# Reshaping an antibody interface against Uclacyanin-3

A phenylalanine sits in a surface loop of the phytocyanin domain of Arabidopsis thaliana Uclacyanin-3, an aromatic landmark in a largely polar site of loops and strands. This domain is our target, and the binder is an antibody Fv. All structures and binding effects here are computed rather than measured.

Target sequence: ATFKVGDISGWTSNLDYTVWLTGKTFRVGDTLEFVYGLSHSVSVVDKAGYDNCDSSGATQNFADGDTKIDLTTVGTMHFLCPTFGHCKNGMKLAVPVLA

Starting Fv: VH: EVQLVESGGGLVQPGGSLRLSCAASGFTLKNFIMNWVRQAPGKGLEWVGEIRRRSKIPTTHYAESVKGRFTISRDDSKNSLYLQMNSLKTEDTAVYYCARYGPGDPETPGGTVSEAPWGQGTTVTVSS VL: DIVMTQTPLSLSVTPGQPASISCKSSQSLLDKFGDILLNWVLQKPGQSPQRLIYEASYRDSGVPDRFSGSGSGTDFTLKISRVEAEDVGVYYCMQALSLITFGQGTKLEIK

Structure prediction before any mutation:
């Protein structure tokens, strides 16, 4: 299945993504879609990067306004927007992925 | 390091065709909004068009002055952007740049997602 | 298309003196997330363009603090507090809200 991160609100600095995660189950083969304005981007980071809002070690970076990321590995994937102040204001997401 | 290098410019007669290339290094080109921008001799910058990833099918947009004649594409295996120019006119004479759109400054220094590099340009001359 | 109008189109400045360039857009450049999608780009003689200012007021990495941008909505200004010889070139405002468009450019010269 494809999950639009944040639903109608999309990927933005003014949404609580822990609320968005509630009641959702993510499995290998699912896809996350991030829709956002041009001031934002999506970085795929490890847990340390997620905790510290640090994208310098990101494995993937996207800035195309409509990013689709396939969930390919069991475990927790971590995402953030690296734009100054955004991640610390809650623009980050930790997605548990099941088999 | 993030770099863009254009090539394929040259002299062509009106009505002719030319294909420009832009090789990207230091980033995955398909993950970013990419633009072609041109500059006629002695004139300002003119946006030509864009390509961006949207879903699994890229989306392109063009300036009215080139719509129907120019086509932007990319080759993901070569990390390269192309501009196919058909039905060329003398007013298409310009230096052509490829450029990456970059969002704002990163929270942590050392990230490259915010960079907005331009290539050094390739010259197209359309004359008889 | 969003029309970008720059004034002046040419500016001749004595070194050490301030310079100011105005840019007006045909519609607001504020997006629905509260971000202002106006950039300033400099093309020095014989060089490719390079971004100076993003989101109307934030300097790109390596840009001296004598450059400052301001404005919101439709009216924007780039200021250079003390012009230096290396600042010579053509300055463009550029909107990224809806398909990129550029202003006509402002040529800065030293007199």
């Amino acid at each position: 299945a494809t999950f639009k991160v944040g639903d109608i609100s999309g990927w933005t600095s003014n949404l609580d993504y822990t609320v968005w995660l509630t009641g959702k189950t993510f499995r290998v083969g699912d896809t996350l879609e991030f829709v956002y304005g041009l001031s934002h981007s999506v970085s795929v980071v490890d847990k340390a990067g997620y905790d510290n809002c640090d994208s310098s070690g990101a494995t993937q970076n996207f800035a195309d306004g409509d990013t689709k990321i396939d969930l390919t590995t069991v475990g927790t994937m971590h995402f953030l927007c690296p734009t100054f102040g955004h991640c610390k204001n809650g623009m980050k997401l930790a997605v548990p992925v099941l088999a | 390091e993030v770099q863009l290098v254009e090539s394929g410019g040259g002299l062509v007669q009106p009505g002719g065709s030319l294909r420009l290339s832009c090789a990207a290094s230091g980033f995955t080109l398909k993950n970013f909004i990419m633009n072609w921008v041109r500059q006629a001799p002695g004139k300002g910058l003119e946006w030509v068009g864009e390509i961006r990833r949207r879903s699994k099918i890229p989306t392109t947009h063009y300036a009215e002055s080139v719509k129907g004649r120019f086509t932007i594409s990319r080759d993901d295996s070569k990390n390269s952007l192309y501009l196919q120019m058909n039905s060329l006119k003398t007013e298409d004479t310009a230096v052509y740049y490829c450029a990456r759109y970059g969002p704002g400054d990163p929270e942590t220094p050392g990230g490259t997602v915010s960079e907005a590099p331009w290539g050094q340009g390739t010259t197209v001359t359309v004359s008889s | 298309d969003i029309v970008m109008t720059q004034t002046p189109l040419s500016l001749s400045v004595t070194p050490g003196q301030p310079a100011s360039i105005s840019c007006k857009s045909s519609q607001s450049l504020l997006d629905k997330f509260g971000d202002i999608l106006l950039n300033w780009v400099l093309q020095k003689p014989g060089q490719s363009p390079q971004r100076l200012i993003y989101e109307a007021s934030y300097r790109d990495s390596g840009v001296p603090d004598r450059f400052s941008g301001s404005g919101s909505g439709t009216d924007f200004t780039l200021k250079i507090s003390r012009v230096e010889a290396e600042d010579v070139g053509v300055y463009y405002c550029m909107q990224a809200l809806s398909l990129i468009t550029f202003g006509q450019g402002t040529k800065l010269e030293i007199k």

Numbering runs sequentially along each chain, not by an antibody scheme. The phenylalanine, target F84, meets heavy-chain CDR-H3, while CDR-H1 lies along target strand N61–D64 and light-chain CDR-L1 reaches the loop around target L38. Each round mutates the working design, the best so far.

## Round 1: heavy-chain T112E

Honestly, the T112E mutant looks like a large step backward in predicted binding. The CDR-H3 threonine has no steady target contact, and the glutamate variant cannot be placed reliably on the target, so contacts cannot explain the loss. The starting design stays.

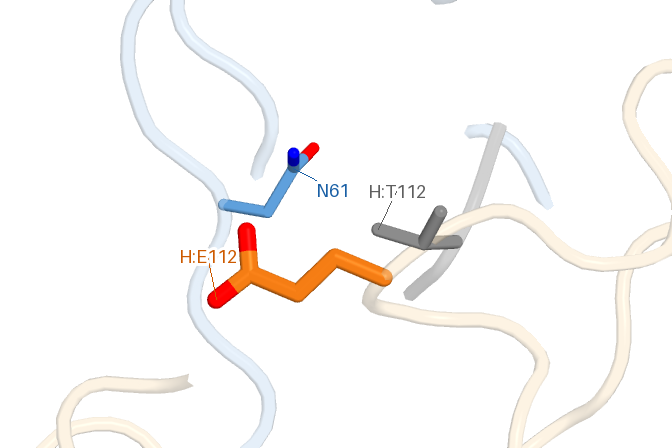
Heavy-chain T112E near target N61, with the old side chain gray, the new one orange and the target blue. Dashes in these pictures mark polar contacts in a single prediction; the text goes by what most predictions agree on, which may be fewer bonds.

## Round 2: heavy-chain S55G+K56R

The S55G+K56R variant's predicted affinity is higher than the working design's. Neither original CDR-H2 residue holds the target steadily. Now G55 makes a backbone-to-backbone hydrogen bond with target D66, while R56 rests against target K68 and forms a salt bridge with target D70.

Glycine's flexibility may let the loop approach the strand, and arginine's broad, charged tip suits a carboxylate. Their contributions cannot be separated, and both carry forward.

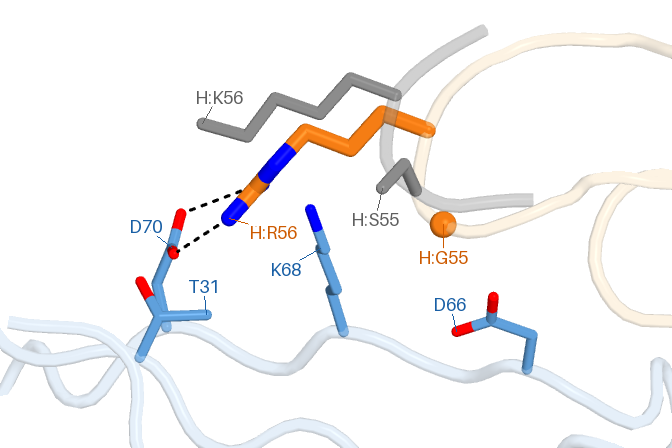
Heavy-chain S55G+K56R with target T31, D66, K68 and D70.

## Round 3: heavy-chain R54Y+G55R+P103Y

Against the target, R54Y+G55R+P103Y is predicted to perform far worse than the working design. Beforehand, R54 grazes target D66, G55 bonds to that residue's backbone, and P103 in CDR-H3 nestles against target S39, H40 and A63. The mutant yields no trustworthy complex, so crowding by larger side chains is only a guess. It is dropped.

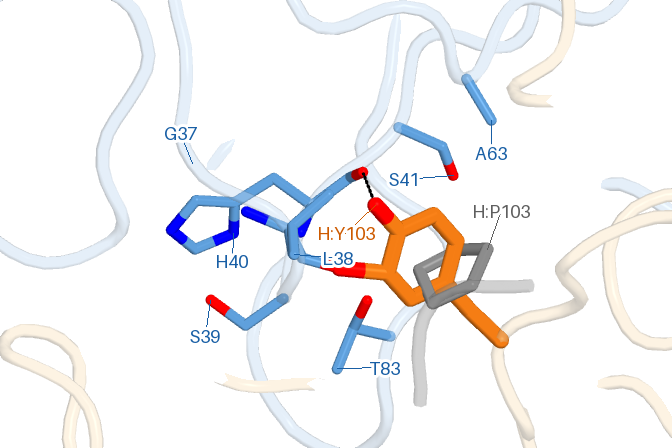
Heavy-chain P103Y with target S39, H40, A63 and their neighbors.

## Round 4: heavy-chain P103G+T112E

Against the working design, P103G+T112E likely loses on predicted binding. E112 gains a hydrogen bond to target N61, but G103 gives up the proline's packing and merely brushes target L38. Heavy-chain Y101 and light-chain D35 and L37 also lose contacts with that target loop. These losses may outweigh the new bond, and the pair is set aside.

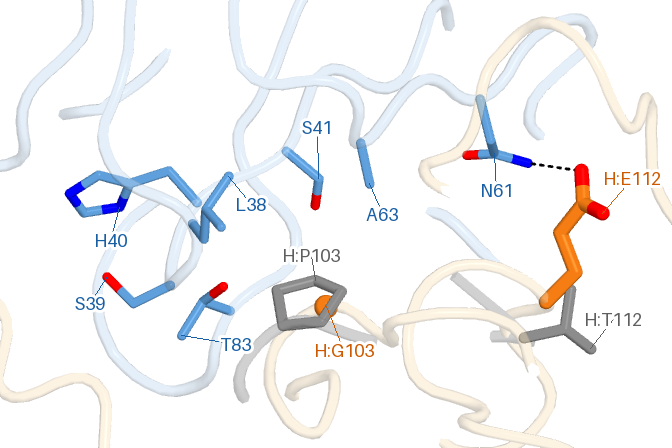
Heavy-chain P103G+T112E with target L38, S39, H40, N61 and A63.

## Round 5: light-chain A96F

The A96F mutant looks like an improvement in modelled binding. In CDR-L3, alanine hardly reaches target L38, whereas phenylalanine packs against it. Covering leucine with an aromatic ring plausibly compensates for what goes: heavy-chain I33 and light-chain L37 leave target L38, and light-chain D35 loses its hydrogen bond to target H40. A96F joins the working design.

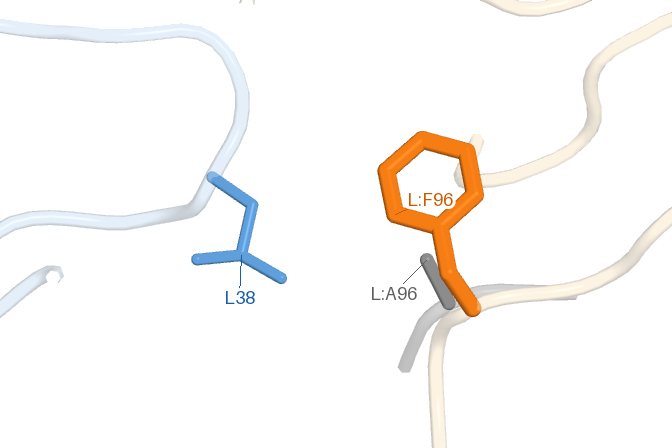
Light-chain A96F with target L38.

## Round 6: heavy-chain G55Y+R56N+P106V

Seemingly, the G55Y+R56N+P106V variant's computed affinity is far below the working design's. Y55 leans on target D66 without the backbone bond, and the shorter, neutral N56 loses the salt bridge to target D70. In CDR-H3, V106 sits more firmly on target P82 than proline does. Losing the CDR-H2 polar links is a likely cost, and nothing is kept.

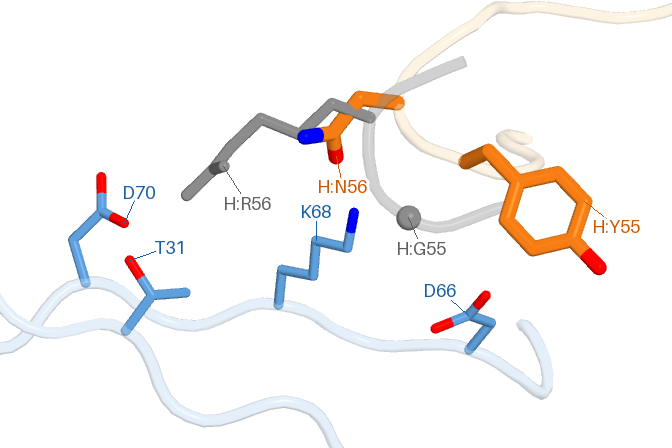
Heavy-chain G55Y+R56N with target T31, D66, K68 and D70.

## Round 7: heavy-chain D105P+G111S+T112E

In the prediction, D105P+G111S+T112E performs better against the target than the working design. P105 preserves the backbone bond to target F84, S111 only skims the surface as glycine does, and E112 adds a hydrogen bond to target N61.

T112E alone fares badly in round 1, so its effect appears to depend on its surroundings. Perhaps proline steadies CDR-H3 in a shape that accommodates it. All three carry forward.

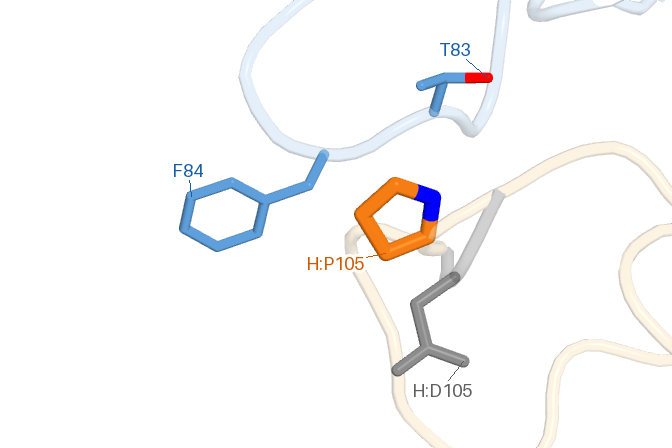
Heavy-chain D105P with target T83 and F84.

## Round 8: heavy-chain P103G

Against the working design, P103G likely loses heavily on predicted binding. Packing against target S39, H40 and A63 dwindles to a faint touch on target L38, and new contacts elsewhere do not compensate. This single mutation suggests that, in this design, the proline ring supplies important packing, stiffness or both. Proline stays.

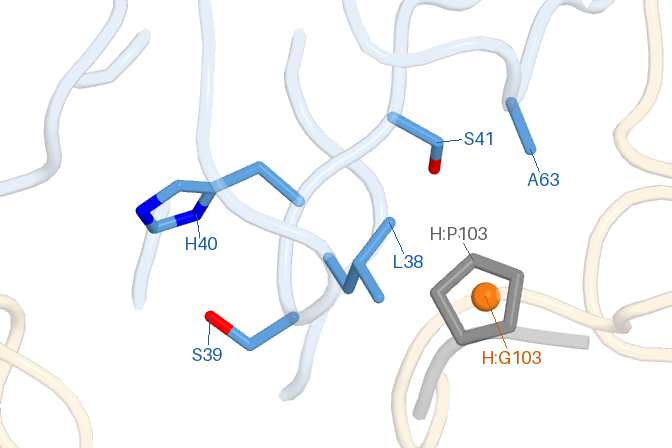
Heavy-chain P103G with target L38, S39, H40, S41 and A63.

## Round 9: heavy-chain N31F+R54N+P105L

Frankly, N31F+R54N+P105L looks like a major setback in predicted binding. In CDR-H1, F31 retains contact with target F62 and A63, but its ring cannot make asparagine's hydrogen bond to the target N61 backbone. N54 largely lets go of target D66, while L105 adds packing on target F84. Extra hydrophobic surface seems a poor trade here, though no single mutation can be blamed. All are discarded.

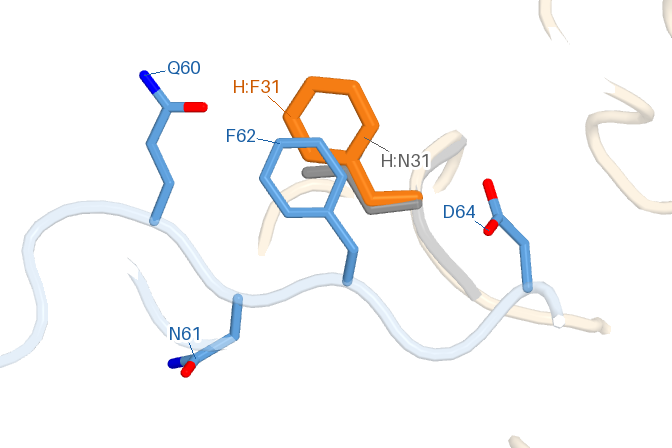
Heavy-chain N31F with target Q60, N61, F62 and D64.

## Round 10: heavy-chain R53N+G102V and light-chain L97V

With R53N+G102V and L97V, predicted affinity seems slightly higher than the working design's. CDR-H2 position 53 only grazes the target before and after, and the other two make no steady contact. The benefit may be indirect: heavy-chain R56 gains a hydrogen bond to the target K68 backbone and no longer crowds that lysine's positive charge. Heavy-chain P106 and T108 also gain packing. All three mutations are adopted.

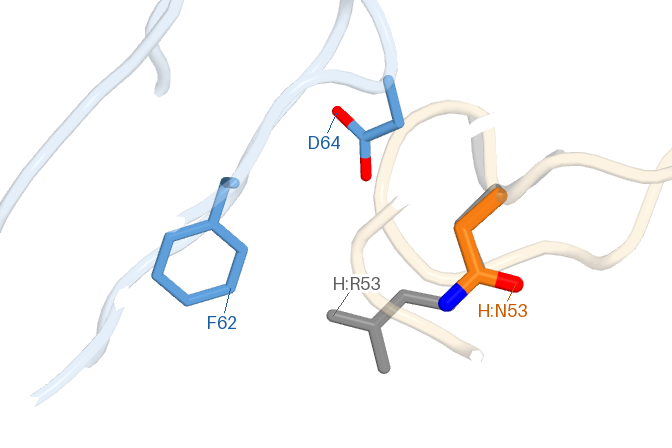
Heavy-chain R53N with target F62 and D64.

## Round 11: heavy-chain P103G+S114G

Against the target, P103G+S114G is predicted to perform about on par with the working design. G103 again surrenders its packing, here on target S39, H40 and S41, while CDR-H3 position 114 has no steady contact either way. The contacts do not explain the contrast with round 8; S114G or the round 10 mutations may cushion the loss. The working design is unchanged.

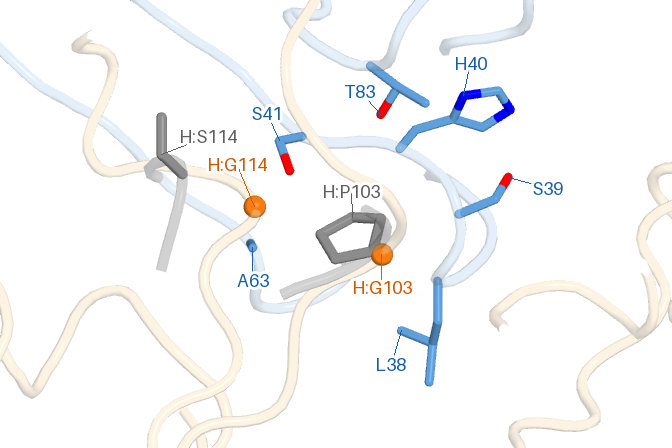
Heavy-chain P103G+S114G with target L38, S39, H40 and S41.

## Round 12: heavy-chain G55S+E107D+E112T

Against the working design, G55S+E107D+E112T likely loses on computed binding. S55 trades the backbone bond with target D66 for a hydrogen bond to target K68, and T112 releases target N61. In CDR-H3, D107 still holds target P82, F84 and G85 but loses the salt bridge to target K88, probably because aspartate is one carbon shorter. Any of these could contribute, and none is retained.

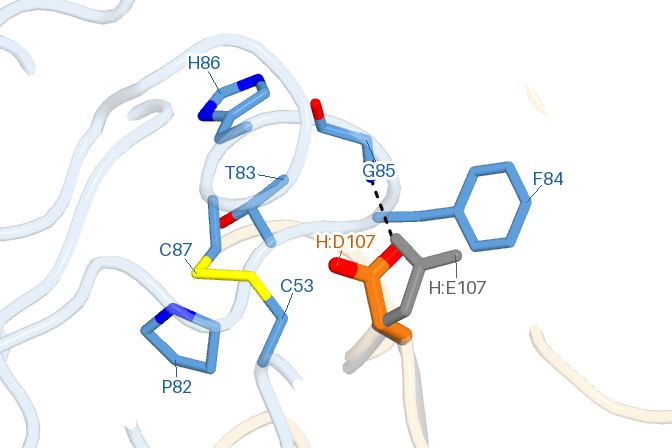
Heavy-chain E107D with target P82, F84, G85 and their neighbors.

## Round 13: heavy-chain F32Y+P103Q+T108L

The F32Y+P103Q+T108L mutant looks like a step backward in modelled binding. Q103 keeps the proline's contacts and adds a hydrogen bond to the target L38 backbone, and L108 still meets target D54. However, Y32 in CDR-H1 loses its packing on target N61, heavy-chain E112 loses its bond to that residue, and heavy-chain E107 loses its salt bridge. A local gain apparently comes at a wider cost, so the set is rejected.

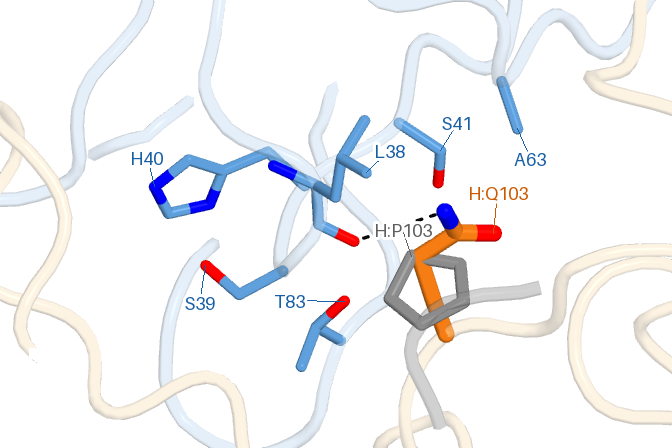
Heavy-chain P103Q with target L38, S39, H40 and S41.

## Round 14: heavy-chain P103I+P105I and light-chain E55H

With P103I+P105I and E55H, expected affinity is lower than the working design's. I103 keeps target S39 but loses target H40 and S41, I105 preserves the backbone bond to target F84, and CDR-L2 position 55 remains peripheral. Heavy-chain Y101 also detaches from target L38. Replacing both prolines may loosen CDR-H3, and the working design stands.

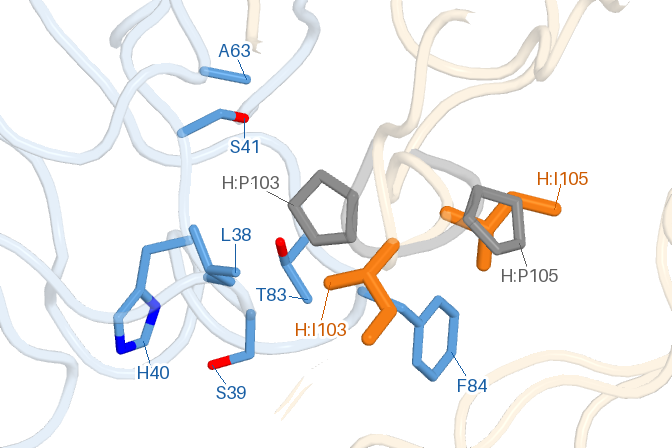
Heavy-chain P103I+P105I with target S39, H40, S41 and F84.

## The final design and what the target wants

The best design comes from round 10, with far better predicted binding than the start and a confidently modelled interface. It carries heavy-chain R53N+S55G+K56R+G102V+D105P+G111S+T112E and light-chain A96F+L97V.

Final Fv: VH: EVQLVESGGGLVQPGGSLRLSCAASGFTLKNFIMNWVRQAPGKGLEWVGEIRNRGRIPTTHYAESVKGRFTISRDDSKNSLYLQMNSLKTEDTAVYYCARYVPGPPETPGSEVSEAPWGQGTTVTVSS VL: DIVMTQTPLSLSVTPGQPASISCKSSQSLLDKFGDILLNWVLQKPGQSPQRLIYEASYRDSGVPDRFSGSGSGTDFTLKISRVEAEDVGVYYCMQFVSLITFGQGTKLEIK

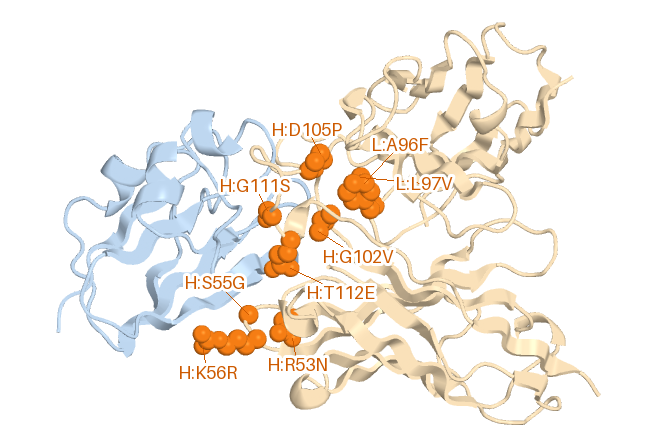
The final complex, with the target pale blue, the binder pale orange and side chains that differ from the start as orange spheres.

Along the target's strands, the predictions favor hydrogen-bonding heavy-chain N31 and aromatic F32 beside target N61, heavy-chain G55 against the target D66 backbone, and a long, positive heavy-chain R56 for target D70. Heavy-chain E112 can also bond to target N61, but appears useful only in a suitable context.

At the target's loops, they favor aromatic light-chain F96 and heavy-chain Y101 on target L38, with polar light-chain D35 and compact heavy-chain P103 at target S39. Heavy-chain P105 holds the target F84 backbone, and heavy-chain E107 supplies an acid long enough to reach target K88.

They disfavor combinations that put bulk at heavy-chain 31 or 55, or shorten the charged side chains at heavy-chain 56 or 107. Heavy-chain P103 is best left alone, since no variant replacing it does better than a predicted tie.